Scientist: The target is an archaeal HTH asnC-type domain-containing protein: MMDDIDERILQALKENARMTYVDIGRAVGLSEGAVRNRIQALLDSGVIRRFTIEVATSVRVRALIMISVDPSTPTHAVSEAVGRMKVVERIYEITGEYDIAAVVASPSIEGVNRCIEEIRCIEGVERTNTMIVLRTL
The starting antibody Fv is: VH: QVQLQQSGPELEKPGASVKISCKASGYTFTKFHMNWVKQSHGKSLEWIGLIDPRDGETSYNQKFRGKATLTVDKSSSTAYMDLLSLTSEDSAVYFCARSQPVNLTLRYWGSGTPVTVSS VL: DIELTQSPAIMSASPGEKVTMTCSASSSVKGIHWYQQKSGTSPKRWIYDTSVLASGVPGRFSGSGSGNSYSLTISSVEAEDDATYYCQQGEDNRITFGSGTKVEIK

Predicted starting complex, target first:
Amino acid sequence: MMDDIDERILQALKENARMTYVDIGRAVGLSEGAVRNRIQALLDSGVIRRFTIEVATSVRVRALIMISVDPSTPTHAVSEAVGRMKVVERIYEITGEYDIAAVVASPSIEGVNRCIEEIRCIEGVERTNTMIVLRTL
Amino acid sequence: QVQLQQSGPELEKPGASVKISCKASGYTFTKFHMNWVKQSHGKSLEWIGLIDPRDGETSYNQKFRGKATLTVDKSSSTAYMDLLSLTSEDSAVYFCARSQPVNLTLRYWGSGTPVTVSS
Amino acid sequence: DIELTQSPAIMSASPGEKVTMTCSASSSVKGIHWYQQKSGTSPKRWIYDTSVLASGVPGRFSGSGSGNSYSLTISSVEAEDDATYYCQQGEDNRITFGSGTKVEIK
């Protein structure tokens, strides 16, 4: 169970994951050793899944690909196949006109087009509808 | 409607080479990978490799590097496999099989090409 | 490469019996495909993505599993199920087959 101090440590790391344990400790009122122990416990329990970076210097083409699946094919089988593609960042199984929404990113329009073509080759895919992302806010 | 038609049986001597073919029909050839699979008499299946007909890029089982070479002819929708420096251990039935680029399930198979290497 | 171990290598069953065969992977995979092959013929895709029956496959067949351990079950075998069944994985753009389970119907 996570306490208020753990939540404050997480908030500090969300703002700057490179904060030293000393600096985090100063912010939350703990020693460096206590911070280290708490962060390790959060990693061990899976509350912290991973550390990663956000990069703004790469130009990438993003698209939303909506996918309809033939009724005789399990939607899950199609979404797992789509999820194996390297350019796919996120997949949602959804309600409404379409069954799957995939967020893809590629260095080029040609890469997005290849992704669309490969998705259409997956057994059970009936239709796709692709929207190129103009800007991410 | 999808068909993979393989070339006929081959009888060869040790040291020779053989080229077998797999002619695809009923689908857009360049949108799917072509795989080759070896089955020795009464034995299990061994994957040799695959080729992407769009750009000719290949992925090989390490065991078959130097033994097998995969190529395609897009104009005839035909995949080829060259087997080099044949030995009796190459005697087998060789199948072509189509997979989608994602999730390498082998939905369609050719009828197989028997290759016999006699000493 | 990921090695697939199938068990048993050979089994006998009488019509109506339930049979289960297994496919064990040397490291975790995201799914397994199964093929049926009868003597002198090409393999046929039987089950794909672990549990999805290929078109025309009778409902008495089922597939299950995750991670390293997968199985194919025939709830009530019939004479036409006499065949060899192979499992297959396709991680990292590379394919590996299991050694097969021969099912003999008596």
């Amino acid at each position: 169970m996570m306490d208020d101090i753990d939540e404050r440590i997480l908030q500090a790391l969300k703002e700057n994951a490179r904060m030293t344990y000393v600096d985090i400790g100063r912010a939350v009122g703990l020693s460096e050793g206590a911070v280290r122990n708490r962060i390790q416990a959060l990693l061990d329990s899976g509350v912290i899944r991973r550390f990663t970076i956000e990069v703004a210097t790469s130009v990438r083409v993003r698209a939303l690909i909506m996918i309809s699946v033939d009724p005789s094919t399990p939607t899950h089988a199609v979404s797992e196949a789509v999820g194996r593609m390297k350019v796919v960042e996120r997949i949602y199984e959804i309600t409404g006109e379409y069954d799957i929404a995939a967020v893809v990113a590629s260095p080029s329009i040609e890469g997005v087009n290849r992704c669309i073509e490969e998705i259409r080759c997956i057994e059970g895919v009936e239709r796709t509808n692709t929207m190129i992302v103009l800007r991410t806010l | 409607q999808v068909q993979l038609q393989q070339s006929g049986p081959e009888l060869e001597k040790p040291g020779a080479s053989v080229k077998i073919s797999c002619k695809a029909s009923g689908y857009t050839f360049t949108k799917f990978h072509m795989n080759w699979v070896k089955q020795s008499h009464g034995k299990s299946l061994e994957w040799i490799g695959l080729i992407d007909p769009r750009d000719g890029e290949t992925s090989y089982n390490q065991k078959f590097r130097g033994k097998a070479t995969l190529t395609v002819d897009k104009s005839s929708s035909t995949a080829y496999m060259d087997l080099l420096s044949l030995t009796s251990e190459d005697s087998a039935v060789y199948f072509c099989a189509r997979s989608q680029p994602v999730n390498l399930t082998l939905r369609y198979w050719g009828s197989g090409t028997p290759v016999t290497v006699s000493s | 490469d990921i090695e697939l171990t199938q068990s048993p290598a050979i089994m006998s069953a009488s019509p109506g019996e339930k049979v289960t065969m297994t496919c064990s992977a040397s490291s975790s995979v995201k799914g397994i495909h199964w093929y049926q092959q009868k003597s002198g013929t090409s393999p046929k895709r039987w089950i794909y993505d672990t549990s999805v029956l290929a078109s025309g496959v009778p409902g008495r067949f089922s597939g299950s599993g995750s991670g390293n351990s997968y199985s194919l079950t025939i709830s009530s075998v019939e004479a036409e199920d006499d065949a060899t069944y192979y499992c297959q994985q396709g991680e990292d753009n590379r394919i590996t087959f299991g050694s097969g389970t021969k099912v003999e119907i008596k």
Where does it sit?

Colleague: Against helical stretches of the target around Ala81 and Glu118, and loops carrying Pro74 and Glu123. Numbering runs sequentially along each chain. All structures and outcomes here come from computation, not experiment.

Scientist: The first round changes VH valine 102 to glutamine. This CDR-H3 valine rests against target Ala81 and Met85. Is that a predicted improvement?

Colleague: No, a regression, with no reliable pose. A polar amide probably suits that nonpolar patch poorly.

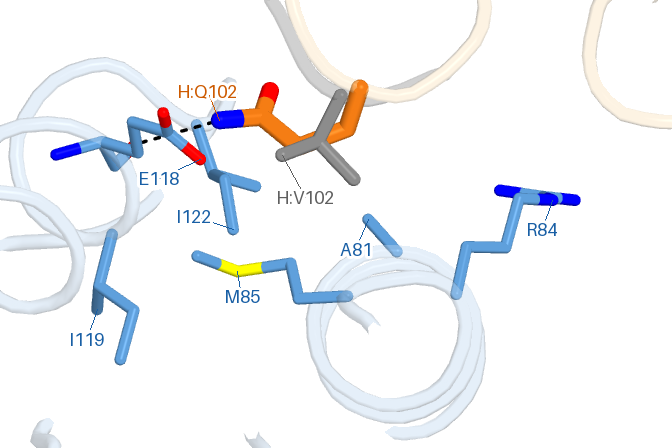
VH valine 102 to glutamine near target Ala81 and Met85, with the old side chain gray, the new orange and target residues blue. Dashes in these pictures mark polar contacts in a single prediction; the discussion ignores those that don't recur across predictions.

Scientist: VH glutamine 100 hydrogen-bonds to the backbone of target Glu123. Does glutamine 100 to histidine lose predicted affinity?

Colleague: Yes, affinity is lost. The pose is uncertain, but a rigid ring may be unable to reproduce that bond.

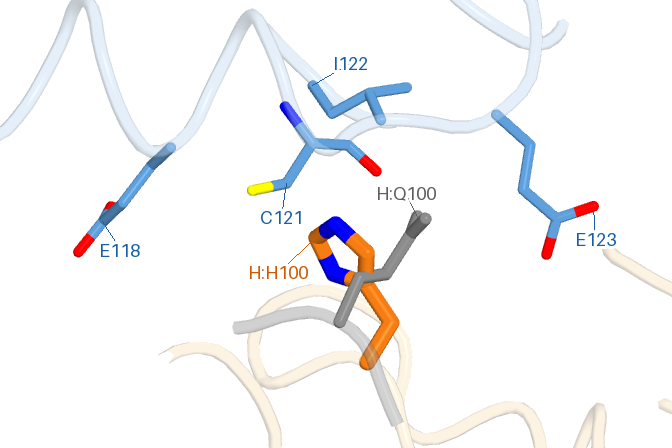
VH glutamine 100 to histidine near target Cys121 and Glu123.

Scientist: VH arginine 54, in CDR-H2, forms a salt bridge with target Glu118 but touches the like-charged Arg114. Is arginine 54 to histidine a predicted gain?

Colleague: No, it reduces affinity, and no dependable pose emerges. Perhaps giving up the salt bridge costs more than easing the repulsion saves.

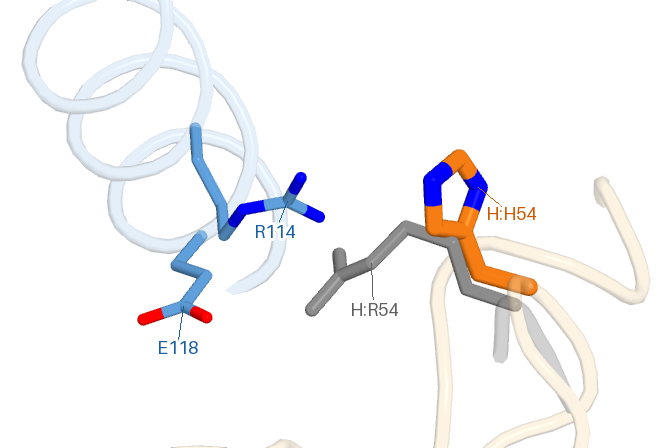
VH arginine 54 to histidine near target Arg114 and Glu118.

Scientist: VH lysine 31, in CDR-H1, lies against target Cys121. What follows from lysine 31 to isoleucine?

Colleague: Predicted affinity falls. Without a trustworthy pose, the cause is unclear.

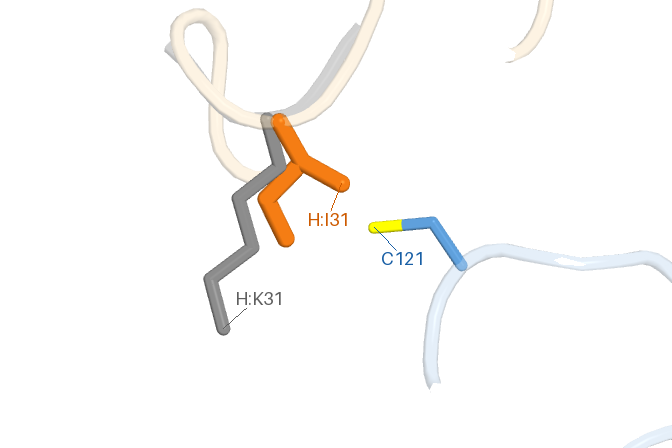
VH lysine 31 to isoleucine near target Cys121, with the variant overlaid on the earlier pose.

Scientist: Back between target Arg114 and Glu118, is VH arginine 54 to tryptophan predicted to bind worse than the current lead?

Colleague: Yes, worse, again without a settled pose. Both rings lack arginine's full charge and flexibility, which may be what matters beside Glu118.

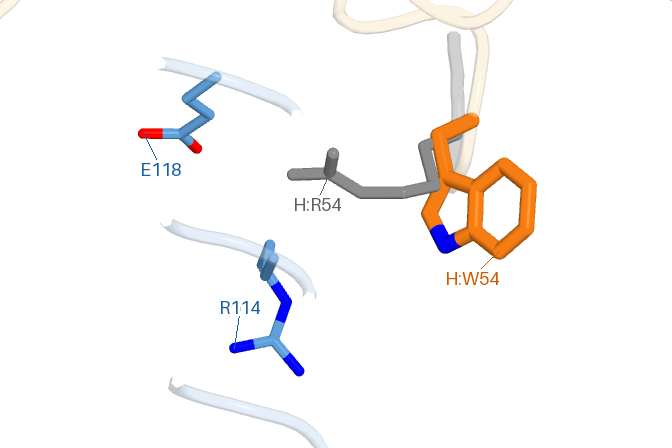
VH arginine 54 to tryptophan near target Arg114 and Glu118.

Scientist: VL aspartate 49, in CDR-L2, touches target Ala77. How does aspartate 49 to tyrosine compare?

Colleague: It is predicted to bind far better and becomes the current lead. Tyrosine keeps Ala77, reaches target Thr73 and Glu123, and hydrogen-bonds to the Glu123 backbone. VH Pro101 also gains target Cys121, and VL Lys30 gains Glu80. The ring likely fills open space while removing a negative charge from an acidic neighborhood.

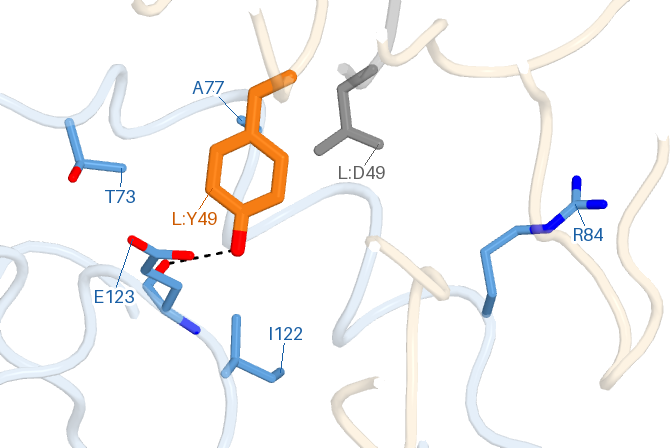
VL aspartate 49 to tyrosine near target Thr73, Ala77 and Glu123.

Scientist: VH proline 101 now contacts target Glu118 and Cys121. Does proline 101 to arginine improve predicted binding?

Colleague: No, it is a large regression. Arginine forms a salt bridge with Glu118 but leaves Cys121. VH Gln100 switches its backbone bond from target Glu123 to Cys121, VH Arg54 loses Arg114, and VL Lys30 loses Glu80. Accommodating arginine seems to disturb more than the salt bridge repays.

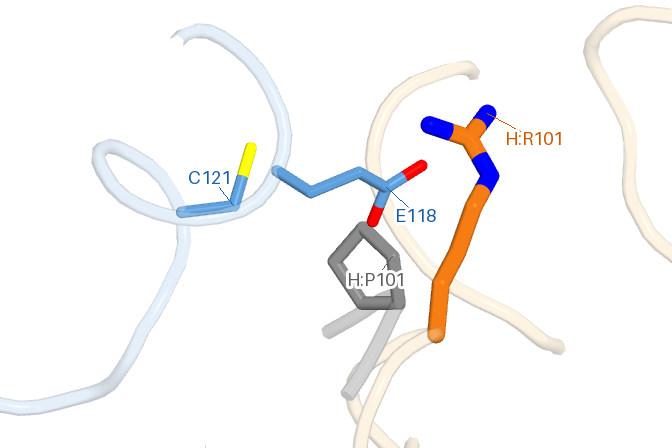
VH proline 101 to arginine near target Glu118 and Cys121.

Scientist: This round combines VH lysine 31 to methionine, VH phenylalanine 32 to tyrosine and VL valine 52 to isoleucine. The VH pair touch target Cys121, and the valine touches Pro74. Is predicted affinity lost?

Colleague: Yes, it drops. All three keep those partners, methionine adds target Glu117, isoleucine adds Thr73, and VH Asp55 gains a salt bridge with Arg114. These contacts don't explain the loss, and no single substitution can be blamed.

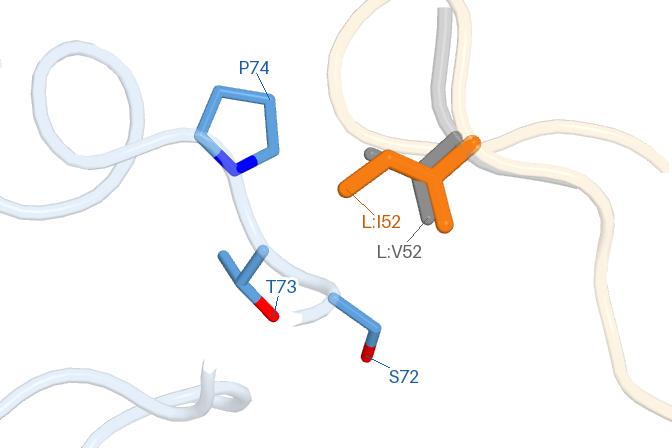
VL valine 52 to isoleucine near target Thr73 and Pro74.

Scientist: Is VH lysine 31 to tyrosine, beside target Cys121, a predicted gain?

Colleague: No, it sharply reduces affinity and leaves the pose unresolved. Every replacement so far removes lysine's charge, which may be useful near target Glu117 and Glu118.

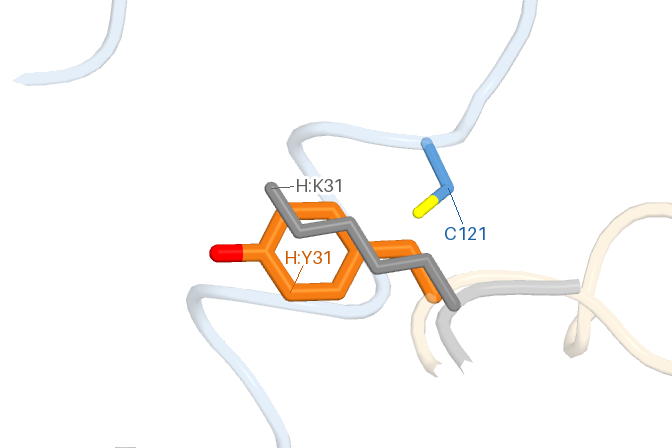
VH lysine 31 to tyrosine near target Cys121.

Scientist: VL lysine 30, in CDR-L1, lies against target Glu80 and Arg84. What does lysine 30 to histidine do?

Colleague: Predicted affinity rises, making this the current lead. Histidine keeps both contacts and hydrogen-bonds to Glu80, although VH Asp52 now approaches the like-charged target Glu118. A mostly neutral ring that can donate or accept hydrogen bonds plausibly suits this mixed-charge spot without repelling Arg84.

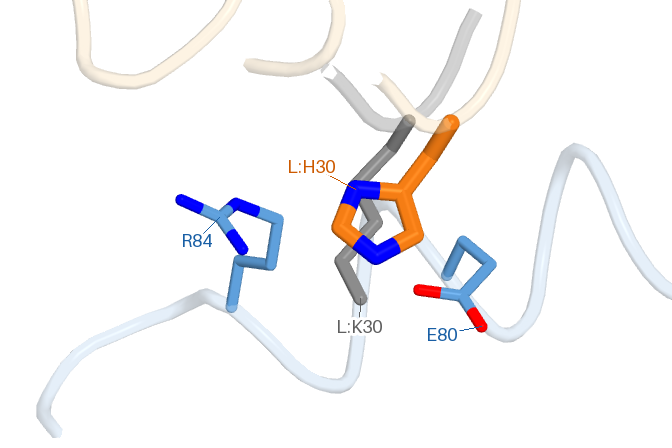
VL lysine 30 to histidine near target Glu80 and Arg84.

Scientist: Next come VH proline 101 to lysine, VH asparagine 103 to leucine and VL isoleucine 95 to leucine. The proline touches target Glu118 and Cys121, the asparagine touches Ala81, and the isoleucine has no consistent partner. Is this predicted to be worse than the current lead?

Colleague: No, it is better, and all three carry forward. VH Lys101 keeps only Glu118, VH Leu103 covers target Val78 and Ala81, and VL Leu95 still has no consistent partner. VH Lys31 also gains target Glu117. Leucine on a nonpolar patch is an appealing explanation, but no substitution is isolated. Evidently position 101 can accommodate a positive charge in this setting.

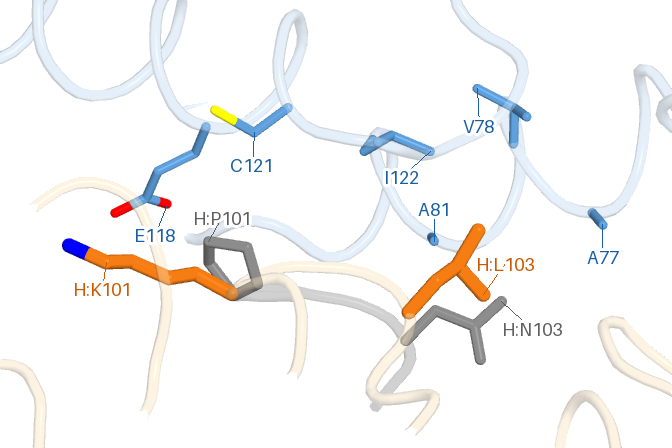
VH asparagine 103 to leucine and proline 101 to lysine near target Val78, Ala81 and Glu118.

Scientist: Consider VH lysine 31 to valine, VH phenylalanine 32 to serine and VL tyrosine 49 to isoleucine together. The VH pair contact target Cys121, and the lysine also Glu117. The tyrosine now touches Thr73, Pro74 and Glu123, keeping its backbone bond. How does the variant compare?

Colleague: It is predicted to bind far worse, and the pose moves. Valine keeps only Cys121, serine has no lasting contact, and isoleucine meets target Ala77 and Glu80 instead. VH Leu103 trades target Val78 for Arg84, VH Lys101 loses Glu118, and VL His30 loses a hydrogen bond it had been making to Arg84. Removing two aromatic rings may loosen the fit, though the three effects can't be separated.

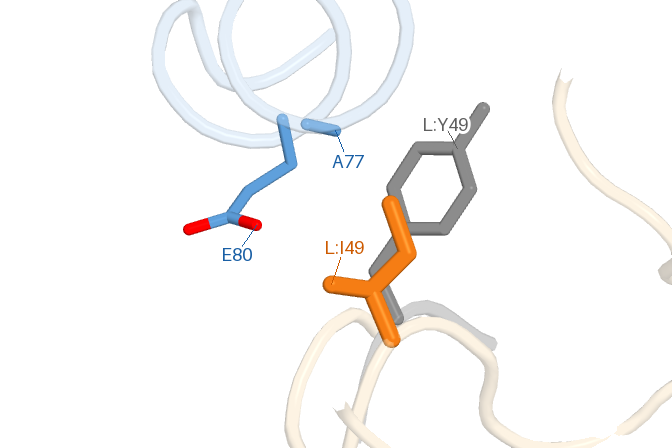
VL tyrosine 49 to isoleucine near target Ala77 and Glu80, with the old binder overlaid on the new pose.

Scientist: VH valine 102 now nestles against target Ala81, Met85 and Ile122. Is valine 102 to leucine a predicted improvement?

Colleague: No, a large regression. Leucine keeps those partners, adds target Glu118 and hydrogen-bonds through its backbone to Arg84. But VH Lys31, Arg54 and Lys101 lose target Glu117, Arg114 and Glu118, respectively. Like glutamine, leucine is longer than valine, so it may push its neighbors away from the target.

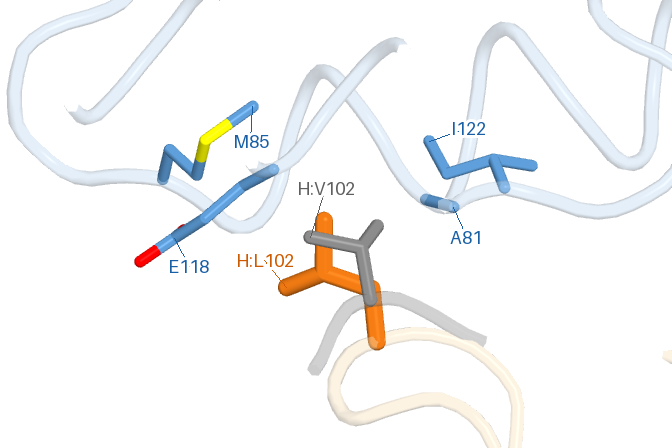
VH valine 102 to leucine near target Ala81, Met85, Glu118 and Ile122.

Scientist: VL valine 52 rests on target Pro74. Does valine 52 to threonine lose predicted affinity?

Colleague: Yes, a great deal, and no convincing pose remains. The shapes are similar, so the likely trouble is a hydroxyl replacing a methyl against proline's nonpolar ring.

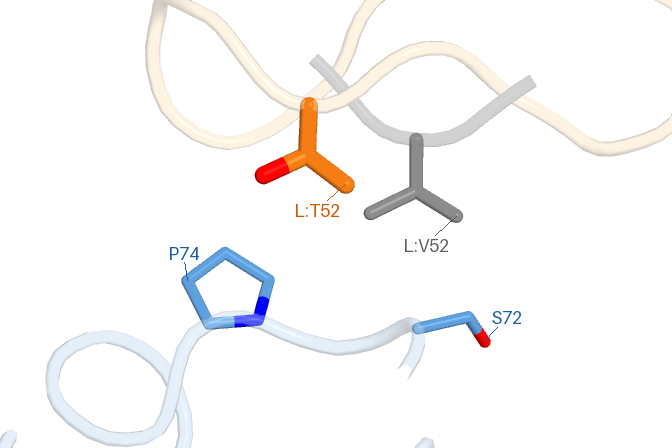
VL valine 52 to threonine near target Ser72 and Pro74.

Scientist: VL glutamate 91, in CDR-L3, only grazes target Arg84. Is glutamate 91 to proline a predicted gain?

Colleague: No, it greatly reduces affinity. Proline settles against Arg84, while VH Gln100 gains a hydrogen bond to the target Cys121 backbone and VL His30 one to Glu80. However, VH Lys31, Arg54 and Leu103 lose target Glu117, Arg114 and Val78, respectively. Proline may distort the loop, and it removes a charge complementary to Arg84.

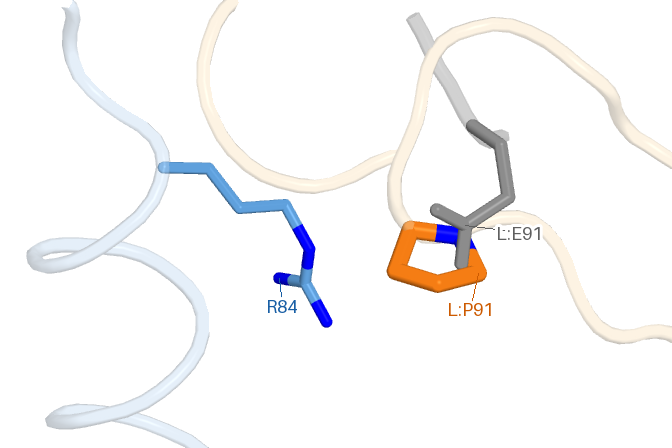
VL glutamate 91 to proline near target Arg84.

Scientist: Which design is best overall?

Colleague: The one combining VL Tyr49, His30 and Leu95 with VH Lys101 and Leu103. It is predicted to bind far better than the start, with a confidently modelled interface: VH: QVQLQQSGPELEKPGASVKISCKASGYTFTKFHMNWVKQSHGKSLEWIGLIDPRDGETSYNQKFRGKATLTVDKSSSTAYMDLLSLTSEDSAVYFCARSQKVLLTLRYWGSGTPVTVSS VL: DIELTQSPAIMSASPGEKVTMTCSASSSVHGIHWYQQKSGTSPKRWIYYTSVLASGVPGRFSGSGSGNSYSLTISSVEAEDDATYYCQQGEDNRLTFGSGTKVEIK

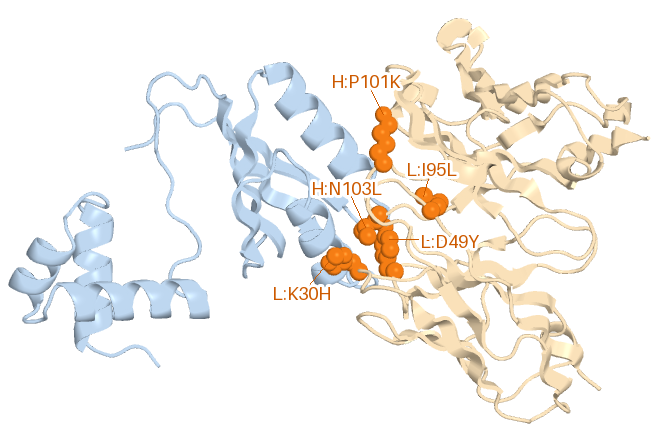
The final complex, with the target pale blue, the binder pale orange and side chains that differ from the start as orange spheres.

Scientist: What does this target want from a binder?

Colleague: The predictions favor surrounding target Glu123, with VL Tyr49 and VH Gln100 bonding to its backbone, VL Tyr48 adding a hydrogen bond, and VH Arg107 and VL Arg45 supplying salt bridges. Nonpolar patches favor closely fitted hydrophobic side chains: VH Val102 on target Ala81, Met85 and Ile122, VL Val52 on Pro74, and possibly VH Leu103 on Val78 and Phe32 on Cys121. Near target Glu117 and Glu118, they favor keeping VH Lys31 and Arg54, although the latter's salt bridge is absent from the final model. Beside target Glu80 and Arg84, they prefer histidine to lysine at VL 30.

They disfavor polar replacements for either valine, longer side chains at VH 102, arginine at VH 101 and proline at VL 91. An added contact is no guarantee of better predicted binding, especially when neighboring residues lose theirs.